Biochemist: The target is the translation initiation inhibitor YjgF from Acetobacter: MKDKTLTRNARSAASRPHVVQTMGGFVLEGLYAPQFRGMELADQCRAAFEEAVPLLEAHDLTLRDVSRIVCHIADADEFPASFPVFRQFFSTTSPGMTMMWLKNAPSSVPKIMIDLIINVPQDEELEAGAGF

The starting nanobody is: QWQLVESGGGLVQAGGSLRLSCTASGFTVSDYIMAWYRQTAGNEREWVAFIFPNGIIGYAKSVKGRFTISRDNAKNTVYLQMNSLKPEDTAVYYCATAPEDWIFDDFSHWGQGTPVTVSS

Folding the sequences together gives this model.
């Protein structure tokens, strides 16, 4: 069972991305570039979204269904180079963004890890966080 | 109407310093992402530094350790302190912001640019 009040420390790279069905939609959790070592953040981001497509299709979903992107960012300096990647994959939509900044992240974790939220049930706390 | 006005550019010798200013009107600089970009002849604009409303700061690798972004909320101004300047830093410097969806769209508001020339 997924604990909505806790996130795993350092977003373990050993976890496989997977789709979780929720009361009002889906969450695709744990996206990252599997071979992230030595990759710049933008390339990690591209690889993560490329992995997302077939996982969503297996549930009859696409990236166009995404209502919110949650990013766990370990490298603030490299993050702006990823903006064209976001624009490439979400060119026809404007999902909400939540950015979680990881302080002092070791090189053993990905520079960016992503969760995709699809048709999340309307919750005052979640809705208040939309659009960051 | 949102406006950004840069100042502080000029000619400086390699190893020298300049401080660029970007004064905003129509909005509060601490409420939005603020960024510095630069453009050399024949190339696209490249980002240099940014500051988020919550104070998170990022720098391009080519300037980290030499440049410092900061803001003065009382003056509604963002600064770029440029130290240890190199000829490769020669460019037109722009400040930029966006009111919404800046990650999915380009920054929507730009200053006029302030040219910086670093002589060898």
């Amino acid at each position: 069972m997924k604990d909505k009040t806790l996130t795993r420390n350092a977003r373990s790279a050993a976890s496989r991305p997977h789709v979780v069905q929720t009361m009002g939609g889906f969450v695709l959790e744990g996206l990252y570039a599997p071979q992230f070592r030595g990759m710049e953040l933008a390339d990690q981001c591209r690889a993560a979204f490329e992995e997302a497509v077939p996982l969503l299709e297996a549930h009859d979903l696409t990236l166009r269904d995404v209502s919110r992107i949650v990013c766990h960012i370990a490298d603030a300096d490299e993050f702006p180079a990823s903006f064209p990647v976001f624009r490439q994959f979400f060119s026809t939509t404007s999902p909400g963004m939540t950015m979680m900044w990881l302080k002092n992240a070791p090189s053993s974790v990905p520079k960016i890890m992503i969760d995709l939220i699809i048709n999340v049930p309307q919750d005052e706390e979640l809705e208040a966080g939309a659009g960051f | 109407q949102w406006q950004l006005v840069e100042s502080g550019g000029g000619l400086v010798q390699a190893g020298g310093s300049l401080r660029l200013s970007c004064t905003a009107s129509g909005f509060t600089v601490s409420d939005y992402i603020m960024a510095w970009y630069r453009q050399t002849a024949g190339n696209e604009r490249e980002w240099v530094a940014f500051i988020f409303p919550n104070g998170i700061i990022g720098y391009a690798k080519s300037v980290k350790g030499r440049f410092t972004i900061s803001r003065d909320n009382a003056k509604n101004t963002v600064y770029l302190q440029m130290n240890s300047l190199k000829p490769e830093d020669t460019a037109v410097y722009y400040c930029a912001t966006a009111p919404e969806d800046w990650i999915f769209d380009d920054f929507s508001h730009w200053g006029q640019g302030t040219p910086v020339t670093v002589s060898s």

Structural biologist: Every structure and binding effect we discuss is computed, not measured.

Biochemist: Numbering each chain sequentially, the first step is Ile56→Gln in the binder's CDR2. What happens?

Structural biologist: Ile56 rests against target Trp101. The replacement is predicted to be neutral, so the starting design remains the running best. Glutamine keeps that contact, reaches target Ala76 and hydrogen-bonds to target Lys103, but binder Trp102 loses its backbone hydrogen bond to target Arg87, perhaps offsetting the gains.

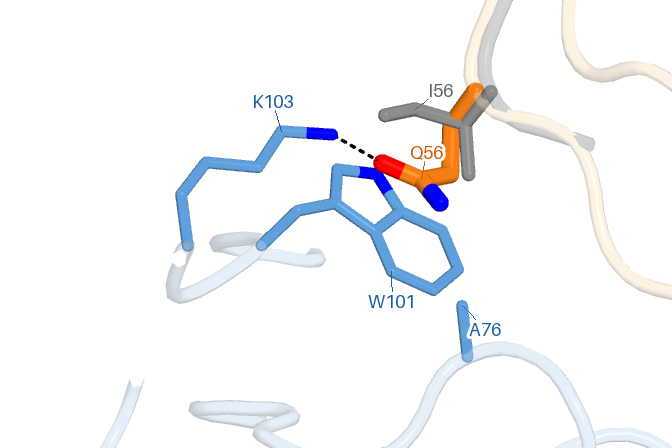
Ile56→Gln, with the old side chain gray, the new one orange, and target Ala76, Trp101 and Lys103 blue. The close-ups each come from a single predicted structure, whose polar contacts are dashed; the text counts only contacts that most of the models share.

Biochemist: What about Trp102→Asn in CDR3?

Structural biologist: Besides that bond to Arg87, the tryptophan touches target Phe83 and Met99. Predicted affinity increases, and the replacement is kept. Asparagine makes no lasting contact, while binder Phe107 meets Phe83 and binder Ile103 leaves target Phe79. The loop may settle better without the bulky ring, though the contacts don't establish why.

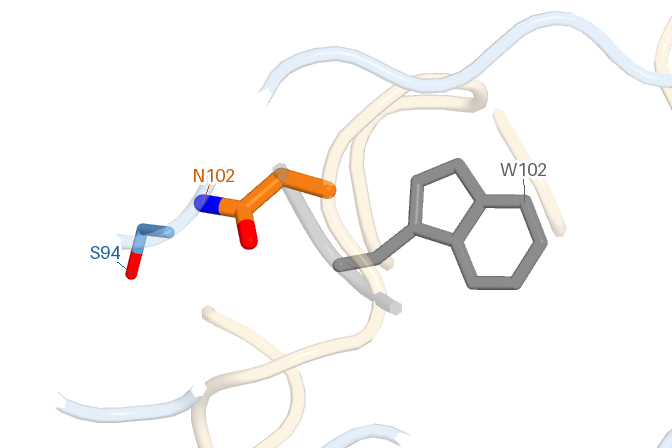
Trp102→Asn near target Ser94, with the old binder superimposed on the new pose.

Biochemist: And Phe52→Arg in CDR2?

Structural biologist: Phe52 lies against target Phe79, Met99 and Trp101. The replacement is expected to hurt badly and is dropped. No reliable binding pose emerges, probably because this greasy patch cannot compensate for burying a charge.

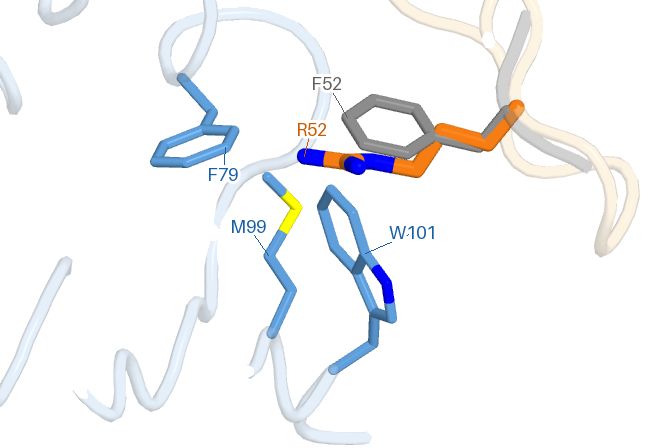
Phe52→Arg superimposed on the earlier pose, with target Phe79, Met99 and Trp101.

Biochemist: How does Ile56→Val fare?

Structural biologist: The isoleucine touches target Trp101. Predicted affinity is essentially unchanged, so Ile56 stays. Valine reaches the same ring, suggesting that the extra carbon contributes little.

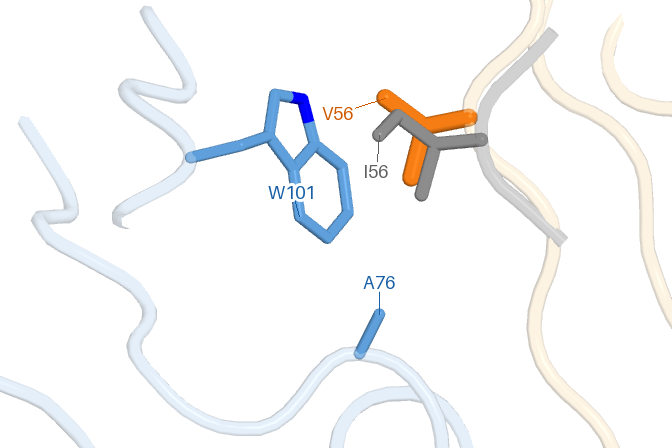
Ile56→Val beside target Ala76 and Trp101.

Biochemist: What does Phe104→Ser do in CDR3?

Structural biologist: The ring nestles among target Ile69, Phe86, Phe90, Ser94, Pro95 and Met97, and the residue's backbone hydrogen-bonds to Arg87. Serine comes out far behind in the prediction and is discarded. The binder can no longer be placed with confidence, likely because a small polar side chain leaves this hydrophobic pocket empty.

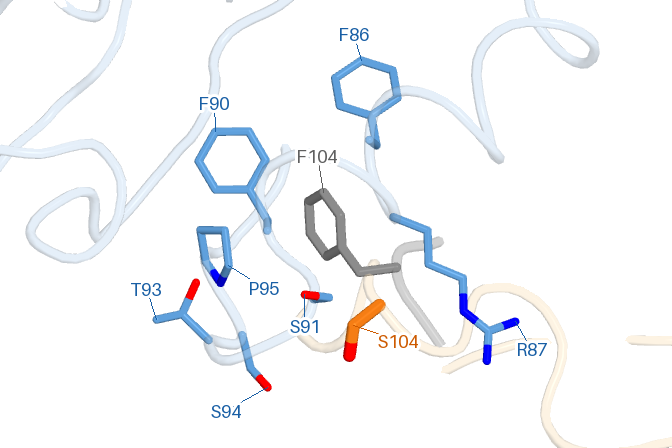
Phe104→Ser with target residues including Phe86, Arg87, Phe90 and Pro95.

Biochemist: And its neighbor, Asp105→Tyr?

Structural biologist: Asp105 only grazes target Arg87. The two designs perform alike in silico, so aspartate remains. Tyrosine hydrogen-bonds to target Ser94, while binder Ile103 trades target Phe86 for Phe79, apparently for no net benefit.

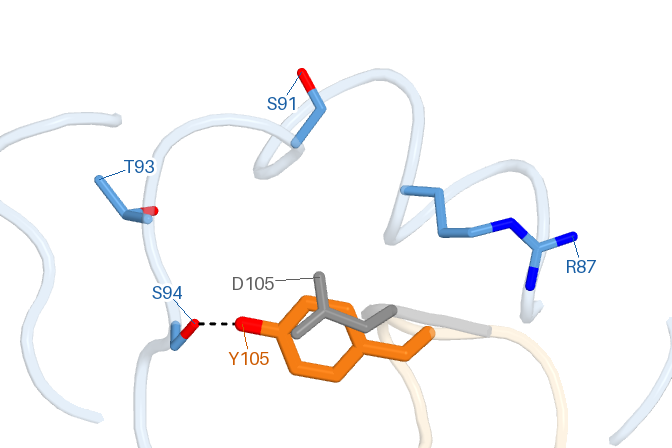
Asp105→Tyr with target Arg87, Ser91, Thr93 and Ser94.

Biochemist: What comes of Phe50→Tyr in CDR2?

Structural biologist: Phe50 sits on target Pro80. This step is predicted to be neutral and isn't kept. Tyrosine retains Pro80 and hydrogen-bonds to the backbone of target Ala76. CDR3 gains contacts, including a salt bridge from Asp101 to target Arg68, but binder Phe52 and Ile103 lose some hydrophobic packing, which may cancel the gains.

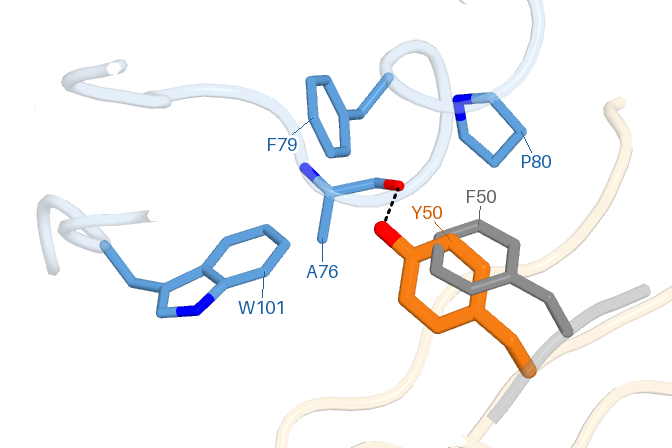
Phe50→Tyr with target Ala76, Phe79, Pro80 and Trp101.

Biochemist: How about Gly58→Glu, also in CDR2?

Structural biologist: The glycine just brushes target Ala76 and Asp77. Predicted affinity decreases sharply, and the running best stands. There is no trustworthy pose, but a long acidic side chain would plausibly be crowded here and repelled by Asp77.

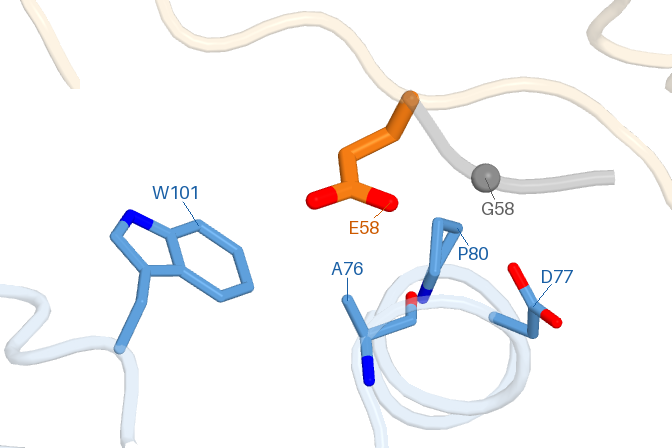
Gly58→Glu with target Ala76, Asp77, Pro80 and Trp101.

Biochemist: And Gly58→Ser?

Structural biologist: It starts from the same faint contact with Ala76 and Asp77. Serine is expected to help and joins the running best. It hydrogen-bonds to the backbone of target Ala76 and touches Pro80. Elsewhere, binder Asp105 bonds to target Ser94, while binder Trp47 and Phe107 lose target Asp77 and Phe83, respectively. A small hydroxyl-bearing side chain seems to suit this tight space.

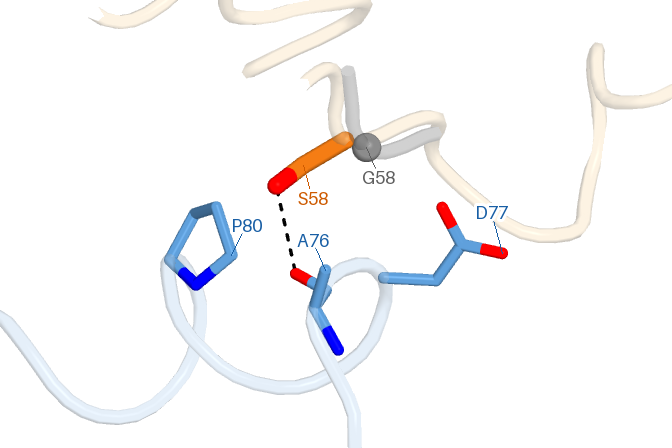
Gly58→Ser with target Ala76, Asp77 and Pro80.

Biochemist: What follows from Ser58→Ile?

Structural biologist: Serine holds the Ala76 bond and the Pro80 contact. Isoleucine greatly underperforms it in silico and is rejected. It presses against target Asp77, Pro80 and Trp101, but the hydrogen bond disappears, as does the one from binder Tyr59's backbone to Asp77. Binder Phe52 and Lys64 lose packing too, so the bulk probably pries the surfaces apart.

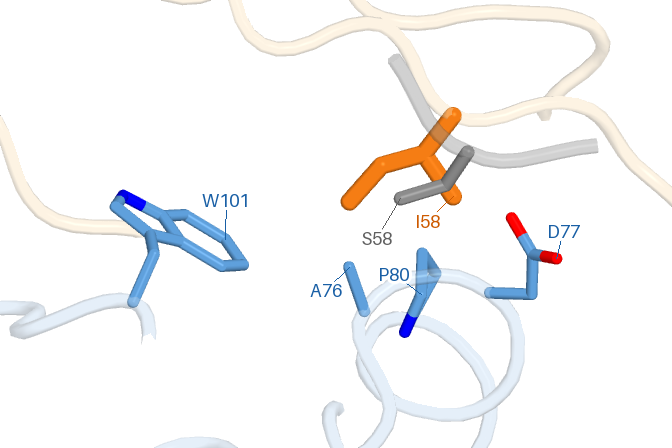
Ser58→Ile with target Ala76, Asp77, Pro80 and Trp101.

Biochemist: And Ser58→Thr?

Structural biologist: The comparison is again with serine contacting Ala76 and Pro80. Threonine is predicted to be strongly deleterious, so serine stays. It touches target Ala76, Asp77 and Pro80 without forming the hydrogen bond. Its added methyl group may keep the hydroxyl from lining up.

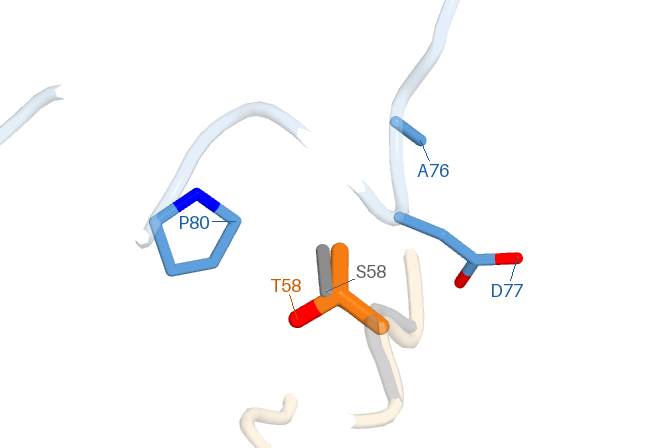
Ser58→Thr with target Ala76, Asp77 and Pro80.

Biochemist: What does Phe50→Tyr do with Ser58 present?

Structural biologist: Phe50 now touches target Pro80 and Phe83. Predicted affinity holds steady, and phenylalanine is retained. Tyrosine makes the same contacts, its hydroxyl apparently adding nothing, and binder Asp105 loses its bond to target Ser94.

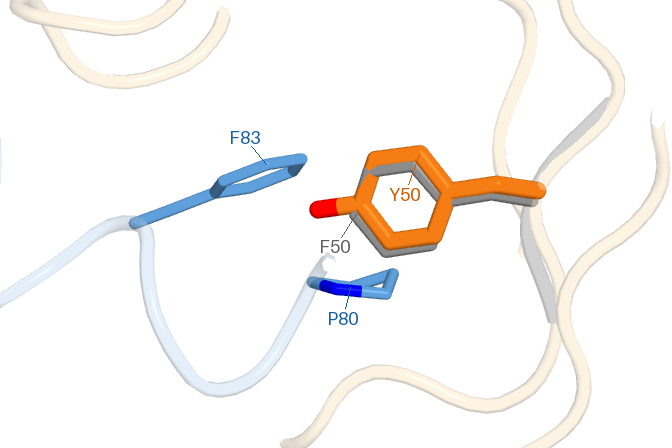
Phe50→Tyr with target Pro80 and Phe83.

Biochemist: How does Phe104→Tyr compare?

Structural biologist: Phe104 fills the pocket around target Phe86 and Phe90. Tyrosine comes out level in the prediction and isn't adopted. It keeps most pocket contacts and hydrogen-bonds to the backbone of target Pro95, but contact with target Ile69 goes, as does the Asp105 bond to Ser94. Given the serine result here, the ring seems to be what matters.

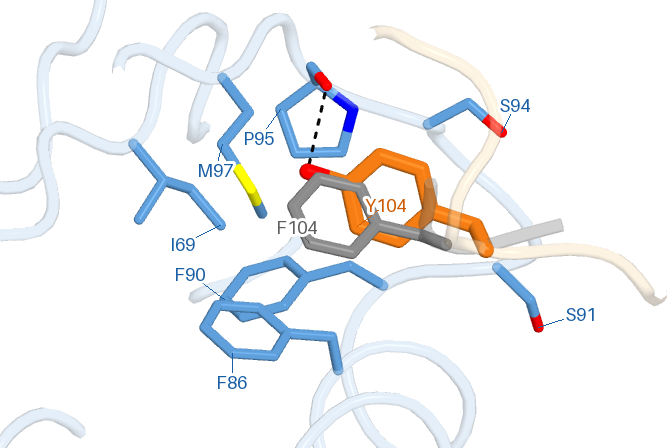
Phe104→Tyr with target residues including Ile69, Phe86, Phe90, Pro95 and Met97.

Biochemist: What about Asp101→Trp in the binder's CDR3?

Structural biologist: Asp101 forms a salt bridge with target Arg68. The replacement is expected neither to help nor to hurt, so aspartate stays. The tryptophan leans on target Phe83, and target Phe79 passes from binder Phe52 to Ile103. New packing may make up for the lost salt bridge.

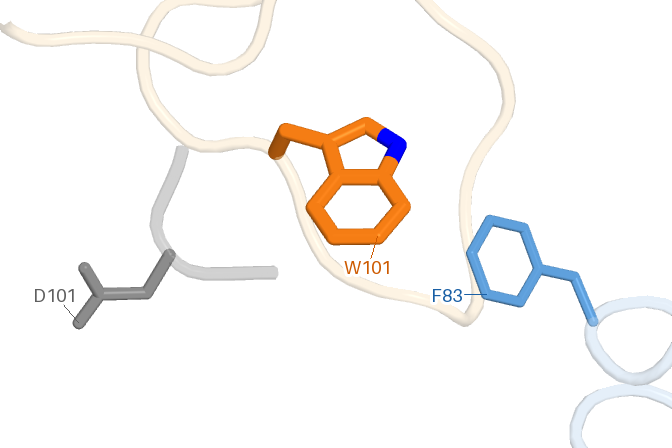
Asp101→Trp near target Phe83, with the old binder superimposed on the new pose.

Biochemist: And Ile56→His?

Structural biologist: Ile56 still rests on target Trp101. Histidine comes out behind in the prediction and is dropped. It also touches Trp101, while binder Phe52 gains target Phe83 and Asp105 loses its Ser94 bond. Neutral steps lose that bond too, so the contacts don't explain the decline.

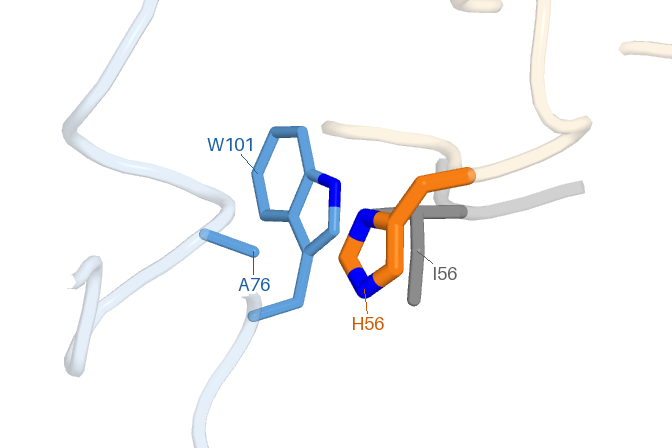
Ile56→His beside target Ala76 and Trp101.

Biochemist: What happens with Pro99→Ser in CDR3?

Structural biologist: Pro99 has no persistent contact with the target. The replacement is predicted to be beneficial and is carried forward. Serine makes no stable contact either, but binder Glu100 now reaches target Met99, binder Phe52 gains target Phe83, and binder Asp105 exchanges its Ser94 bond for a backbone bond to target Arg87. Removing proline's constraint may let the loop fit better.

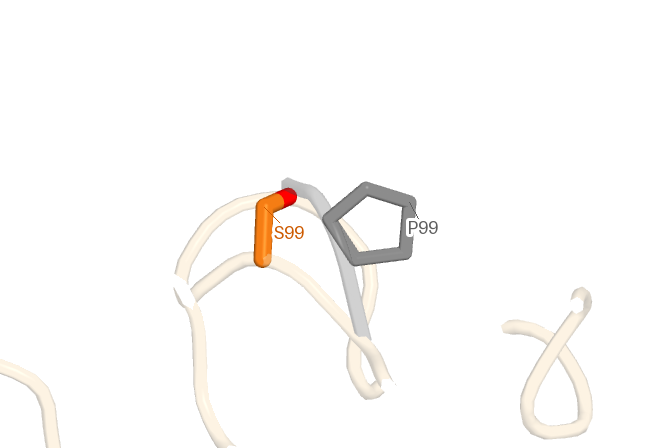
Pro99→Ser, with no target residue near enough to be drawn.

Biochemist: Which design is best overall?

Structural biologist: The one carrying Gly58→Ser/Pro99→Ser/Trp102→Asn. It far outperforms the starting design in silico, and its interface is modelled with confidence. Its sequence is: QWQLVESGGGLVQAGGSLRLSCTASGFTVSDYIMAWYRQTAGNEREWVAFIFPNGIISYAKSVKGRFTISRDNAKNTVYLQMNSLKPEDTAVYYCATASEDNIFDDFSHWGQGTPVTVSS

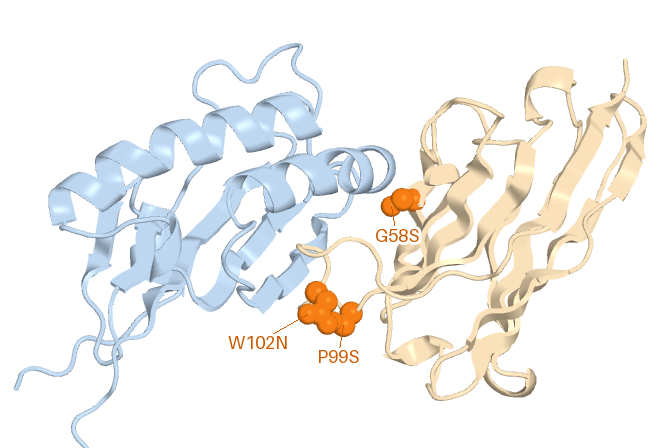
The final complex, with the target pale blue, the binder pale orange, and Gly58→Ser/Pro99→Ser/Trp102→Asn as orange spheres.

Biochemist: So what does this target want from a binder?

Structural biologist: The predictions favor aromatic anchors: phenylalanine or tyrosine at binder position 104, in the pocket lined by target Phe86, Phe90, Pro95 and Met97, and Phe52 against target Phe79, Phe83, Met99 and Trp101. Binder Ile103 and an aromatic ring at 50 extend this hydrophobic core. Around it, binder Lys64 and Asp106 pair with target Asp77 and Arg87, though no step tests those salt bridges or Ile103.

At binder position 58, the predictions favor serine, which is small and bonds to the target backbone. They also prefer Ser99 and Asn102 in CDR3, probably for loop shape rather than direct contact. Position 56 accepts isoleucine, valine or glutamine. They argue against histidine there and, more strongly, against arginine at 52, serine at 104, and glutamate, isoleucine or even threonine at 58.